# A helical minibinder against a Streptomycetaceae DUF2442 protein

The starting design is an 89-residue helical minibinder that lays its first helix across the target, a DUF2442 domain-containing protein from Streptomycetaceae. All structures and outcomes here are computed predictions, not measurements.

Target sequence: MSTAFDLDVWVREARRTPFPFTLSGVLFELPPAGELDKELLKKVNLDAPSATDIETLLKAGLGEQWPRFDEIPVPLAALGELFRQWQKHEGTPLGESPASTDS

Starting design: SGEDEEEARRLLLRLRFLFFFMAMALYREDARQRGVSLEEEIRYLAEDAAEFIAENDVDEMIEYVLRDGGEDARRFFAAVLEEARRLLA

A model of the two together, with the target as the first chain:
Amino acid sequence: MSTAFDLDVWVREARRTPFPFTLSGVLFELPPAGELDKELLKKVNLDAPSATDIETLLKAGLGEQWPRFDEIPVPLAALGELFRQWQKHEGTPLGESPASTDS
Amino acid sequence: SGEDEEEARRLLLRLRFLFFFMAMALYREDARQRGVSLEEEIRYLAEDAAEFIAENDVDEMIEYVLRDGGEDARRFFAAVLEEARRLLA
């Protein structure tokens, strides 16, 4: 019987399914916003985000996908919609689902 | 421990709030560049704002943006919030 709270287990089981989206027929994935590196708060201007801050957040979320995403022209409203959907996406906990087959 | 867990939750809420604010700013800039009214964007975003406010304690963050944001951002955000309050009533 475990008497200690295992934070490593909690973190692993708290991971959630990614947010998928398509752009020009290409599938991309973003981690739920809560899974982003919290050091991003130090790099972005929370009061008046700039174009550089937008890029920083997308690079952090897309990772190796960024060069492919960057090649596709995206209207500003579509980027707005992306951030709107991204923050709304909580995903399904991978550790709590008996059938985590959709990741 | 519990202090670390609460810190993580607070940071998550701040990140989600930031993303919502980014969405509003991008929609506003798109409308500005195209020379169109913001009425549809305000209604569209207010539905999300109402849900976000109903589910989370974000009063402090809202007050901060309304006080310390740029004039144009403040006016747009205030308009979205006014409509959101109508939806919640």

On the binder's first helix, Phe19, Met22, Ala23 and Leu26 cover a hydrophobic target surface that includes Ile54, Leu57 and Phe83, while Tyr27 hydrogen-bonds to target Glu81. From the second helix, Asp48 forms salt bridges with target Arg84 and Lys88. From the third, Tyr64 meets Asp47 in a target loop.

## Round 1: F19M and F21Q

With F19M and F21Q, both in the first helix, predicted affinity rises sharply. Met19 keeps most of the phenylalanine's contacts, including target Phe83 and Trp86. Gln21 still rests against target Pro49 and adds hydrogen bonds to the backbone of Leu46 and Asp47, which a phenyl ring cannot make. Those bonds plausibly help, though the two substitutions cannot be separated. Both are carried forward in the running best.

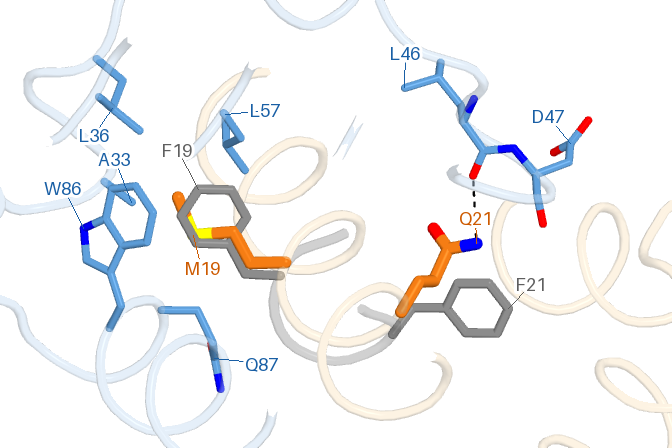
F19M and F21Q near target Leu46, Asp47, Leu57 and Trp86, with old side chains gray, new ones orange and target residues blue. In every panel, a dashed line is a polar contact in that particular model; the description keeps to bonds found in a majority of the models.

## Round 2: R14V and R16N

Combining R14V and R16N brings a large predicted loss. In the running best, Arg14 lies against target Leu41 and Leu46, and Arg16 hydrogen-bonds to target Gln87. The variant cannot be placed reliably on the target, so it is only an inference that the shorter side chains fail to reach these partners.

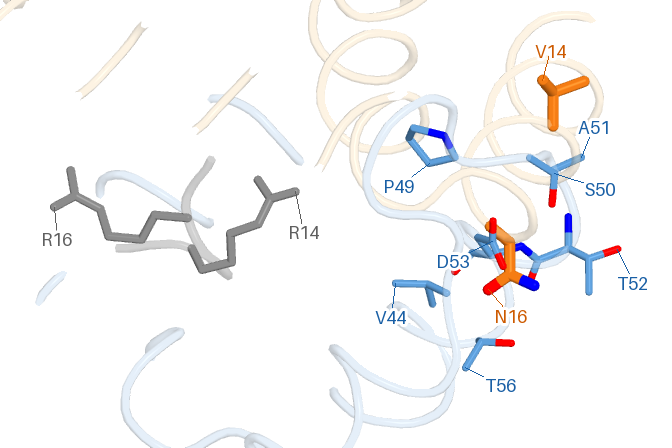
R14V and R16N overlaid on the earlier design's pose, with target Val44, Pro49 and Asp53.

## Round 3: R16K and D30K

The modelled interface deteriorates badly with R16K and D30K. Lys16 only grazes target Gln87, without arginine's hydrogen bonds, so positive charge alone does not preserve that contact. At the end of the same helix, Lys30 keeps target Ala77 but loses Leu76. Binder Met19 and Tyr27 also lose some packing, and either substitution could be responsible.

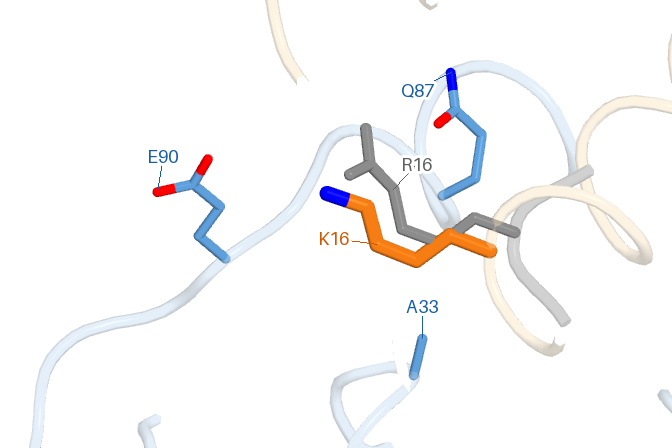
R16K beside target Ala33, Gln87 and Glu90.

## Round 4: L45V

L45V, in the second helix, is predicted to be harmful. Leu45 only brushes target Arg84, and valine makes no lasting contact. Binder Ala23 also loses its packing against target Phe83, as does Tyr27 against target Glu81. A shorter, beta-branched residue may support the binder's helices less well.

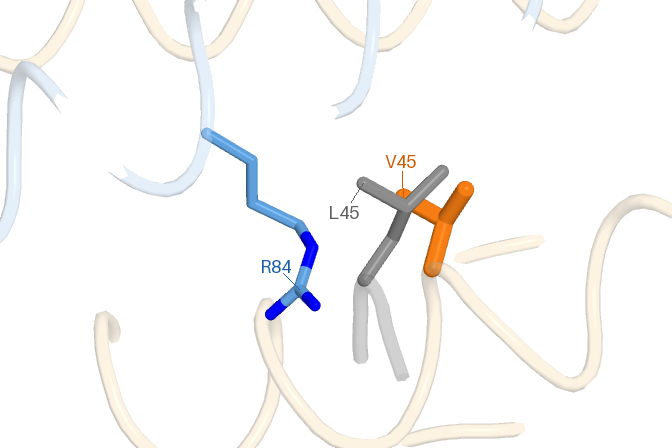
L45V near target Arg84.

## Round 5: D48N

Predicted affinity falls steeply with D48N. The neutral amide gives up the salt bridges to target Arg84 and Lys88 and makes only marginal contact with Arg84. Binder Glu51 takes over both bridges, while Ala23 loses contact with target Phe83. This rearrangement may matter more than the missing charge itself.

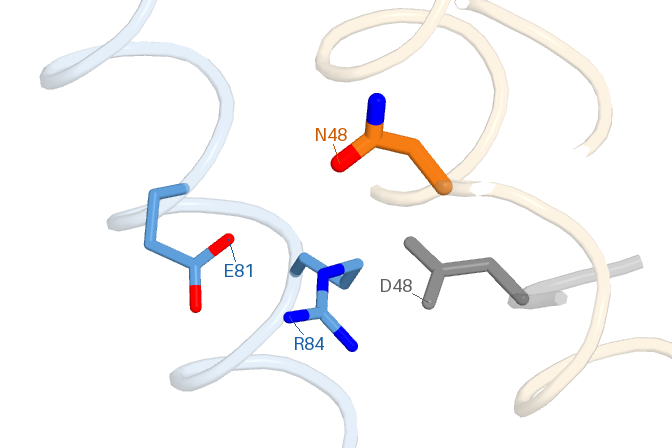
D48N with target Glu81 and Arg84, the old binder overlaid on the new pose.

## Round 6: D68N

D68N, in the third helix, is computed to be favorable. Asp68 sits close to target Asp47, putting like charges together, whereas Asn68 has no persistent target contact in this variant. Relief of that repulsion is the likely benefit. The substitution joins the running best.

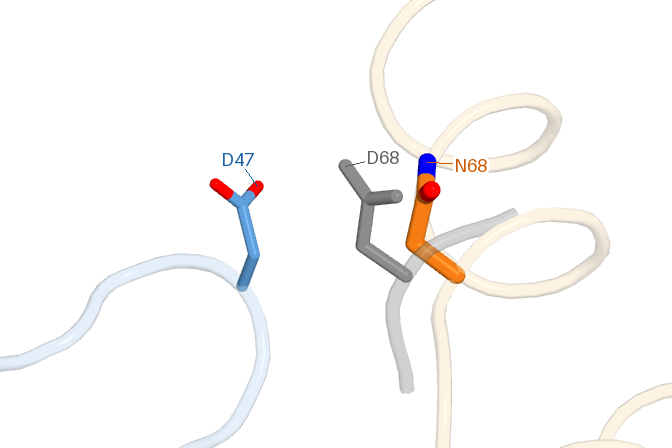
D68N near target Asp47.

## Round 7: D48S

D48S is predicted to be harmless, with no clear gain. Serine replaces the salt bridges with a hydrogen bond to target Arg84 and stays packed against it. Since asparagine largely lost that contact, a hold on Arg84 may count for more than negative charge. The running best keeps Asp48.

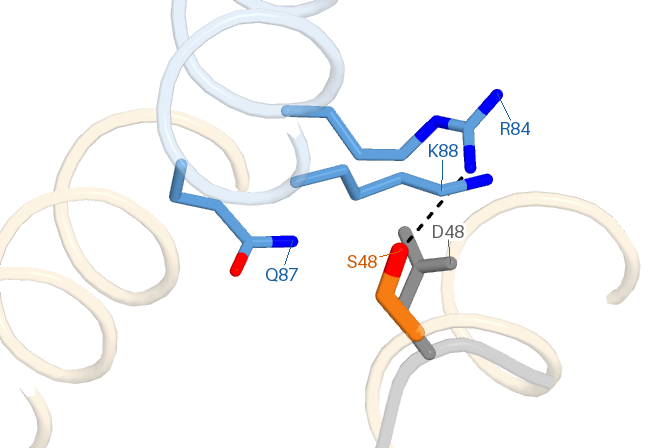
D48S with target Arg84, Gln87 and Lys88.

## Round 8: Y27A

Y27A produces a large predicted loss. The tyrosine ring lies over target Ala77, Gly80 and Glu81 and hydrogen-bonds to the glutamate, while alanine holds none of them. Glycine leaves room on the target helix that a broad ring seems well suited to fill. New contacts from binder Tyr44 and Leu45 do not compensate.

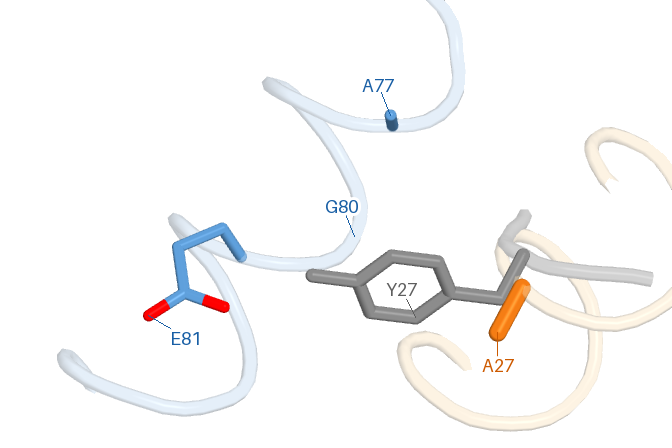
Y27A opposite target Ala77, Gly80 and Glu81.

## Round 9: R14L, L45F and E51L

Together, R14L, L45F and E51L are computed to be unfavorable. Leu14 touches target Leu41 but gives up arginine's contact with Leu46 and salt bridge to Asp47. Binder Gln21 also loosens its hold on that loop. Phe45 gains packing against target Arg84, and Leu51 loses a faint contact with target Lys88. The weakened loop contacts may outweigh the added packing, but no single substitution can be blamed.

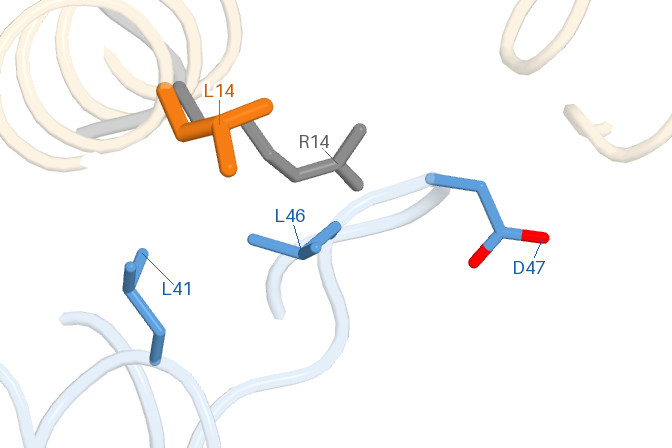
R14L beside target Leu41, Leu46 and Asp47.

## Round 10: Q21N, F52M and Y64R

The modelled interface improves with Q21N, F52M and Y64R. Asn21 hydrogen-bonds to the backbone of target Leu46 and Asp47, where Gln21 in the running best bonds only to Asp47. Met52 preserves packing against target Gln87, and Arg64 adds a salt bridge to target Asp47. A better polar match to the loop is a reasonable explanation for the joint result. All three are carried forward.

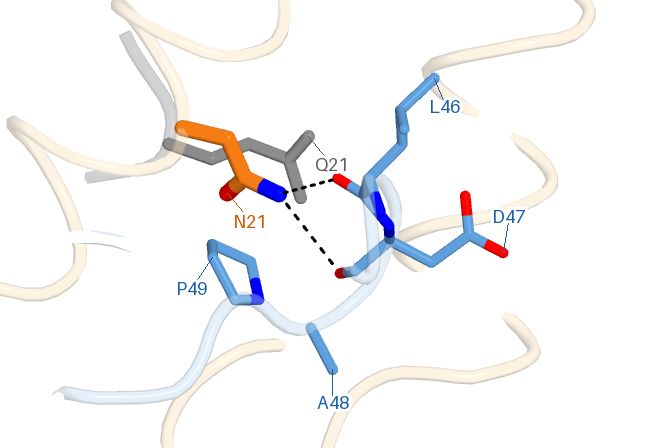
Q21N alongside target Leu46, Asp47, Ala48 and Pro49.

## Round 11: N21D, L26I and D30G

N21D, L26I and D30G together are predicted to be very harmful. No dependable pose emerges, so any explanation is tentative. Asp21 cannot donate asparagine's hydrogen bonds and would bring negative charge near target Asp47. Ile26 changes the shape offered to target Ile54 and Phe83, and Gly30 may destabilize the first helix.

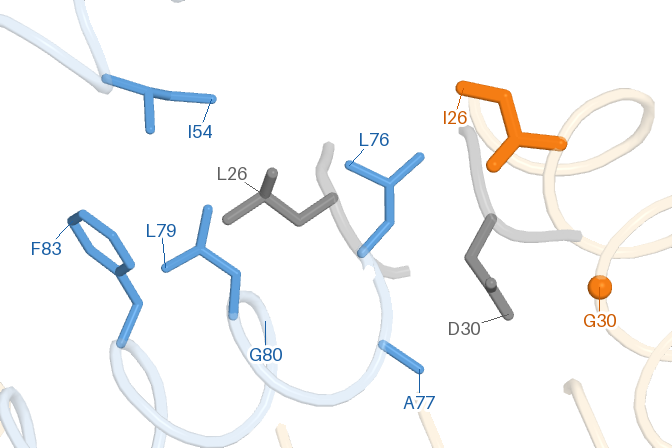
L26I and D30G overlaid on the earlier design's pose, with target Ile54, Leu76, Ala77 and Phe83.

## Round 12: N21F

With N21F, predicted affinity falls sharply. Phenylalanine still meets target Pro49, but the hydrogen bonds to the loop backbone disappear, and extra packing elsewhere does not make up for them. This single substitution supports the inference that binder position 21 needs a hydrogen-bond donor.

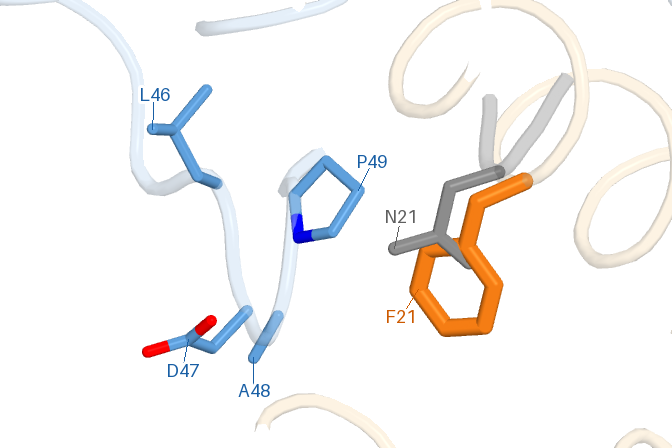
N21F beside target Leu46, Asp47 and Pro49.

## Round 13: L11W and M52H

Pairing L11W with M52H gives a predicted loss. Trp11 keeps leucine's contact with target Lys38 and extends to Gly34 and Leu41. His52 trades packing against target Gln87 for a hydrogen bond. The contacts do not readily explain the decline.

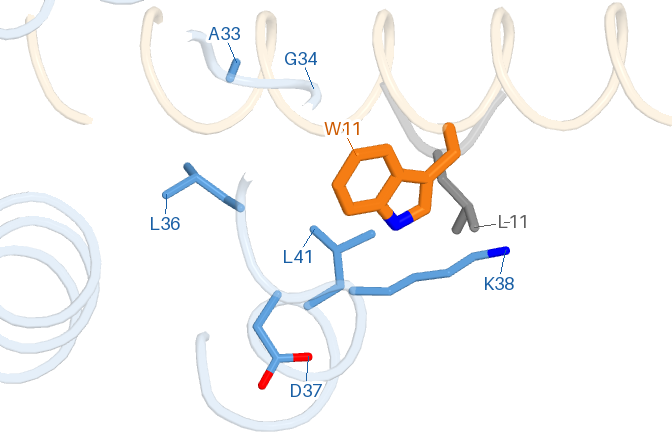
L11W among target Gly34, Lys38 and Leu41.

## Round 14: L26I, Y27I and Y44M

The set L26I, Y27I and Y44M is computed to be strongly unfavorable, and the variant's placement is uncertain. In the running best, Leu26 and Tyr27 cover the target helix around Gly80, and Tyr44 leans on target Arg84. Adjacent beta-branched isoleucines may fit that surface poorly, and Ile27 cannot supply tyrosine's hydrogen bond.

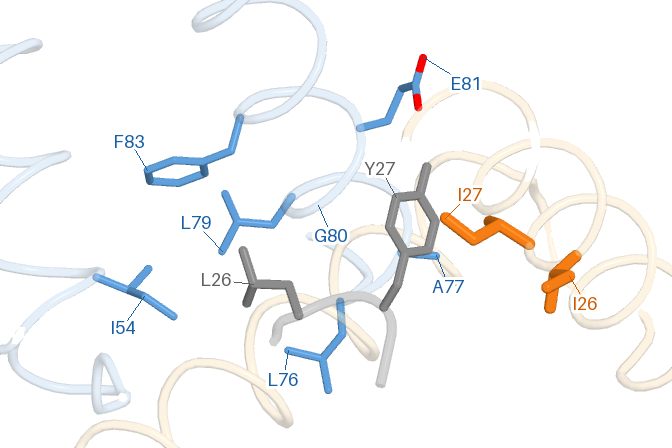
L26I and Y27I overlaid on the earlier design's pose, with target Gly80, Glu81 and Phe83.

## Round 15: F20T

F20T causes a large predicted loss, leaving no reliable pose. Phe20 makes only glancing contact with target Gln87, so direct contacts do not account for the result. The ring may support the binder's own fold, or threonine may weaken the middle of the first helix.

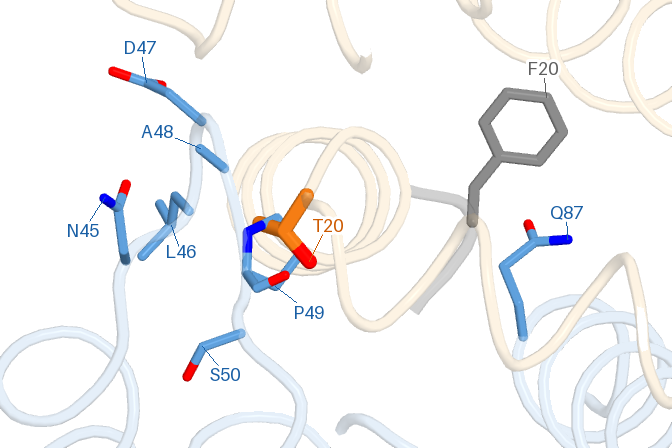
F20T overlaid on the earlier design's pose, with target Leu46, Asp47, Pro49 and Gln87.

## Round 16: D48S and L66E

Under D48S and L66E, the modelled interface deteriorates greatly. Ser48 again swaps the salt bridges for a hydrogen bond to target Arg84, and neither residue at binder position 66 steadily touches the target. Because D48S was tolerated earlier, though in a different background, suspicion falls on Glu66, whose charge may disturb the third helix's packing within the binder.

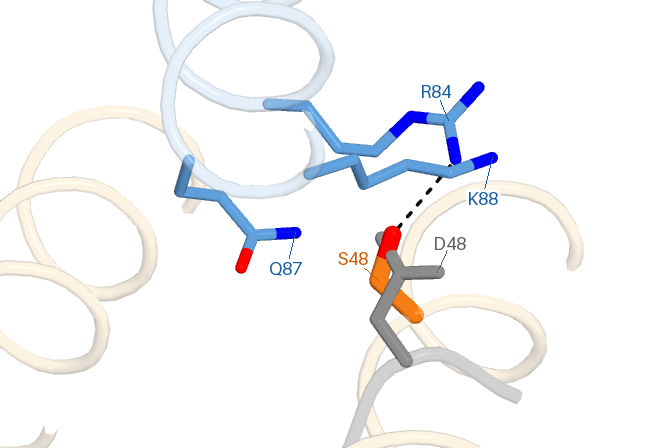
D48S near target Arg84, Gln87 and Lys88.

## The best design and what the target favors

The best design comes from round 10 and carries F19M, F21N, F52M, Y64R and D68N relative to the start. Its predicted affinity is far higher than the starting design's, and its interface is modelled with confidence.

Final design: SGEDEEEARRLLLRLRFLMFNMAMALYREDARQRGVSLEEEIRYLAEDAAEMIAENDVDEMIERVLRNGGEDARRFFAAVLEEARRLLA

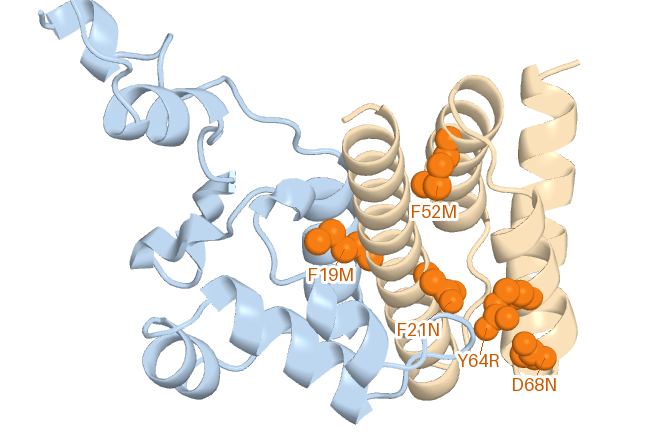
The final complex, with the target pale blue, the binder pale orange and side chains that differ from the start as orange spheres.

The predictions favor a helix that presents hydrophobic Met19, Met22, Ala23 and Leu26 to the surface around target Phe83. These are flanked by Tyr27, covering target Gly80 and bonding to Glu81, and Arg16, reaching target Gln87.

At the target's Asp47 loop, they favor an amide donor at binder position 21 and a neutral residue at 68, with Arg64 a plausible charge partner. Target Arg84 is best met by aspartate at binder position 48, where serine can be tolerated but asparagine fares poorly.

They argue against acidic groups near target Asp47, phenylalanine at binder position 21, and truncating Tyr27. Binder Phe20, Leu45 and probably Leu66 are also worth keeping despite their limited or absent target contact, perhaps because they hold the binding helices in place.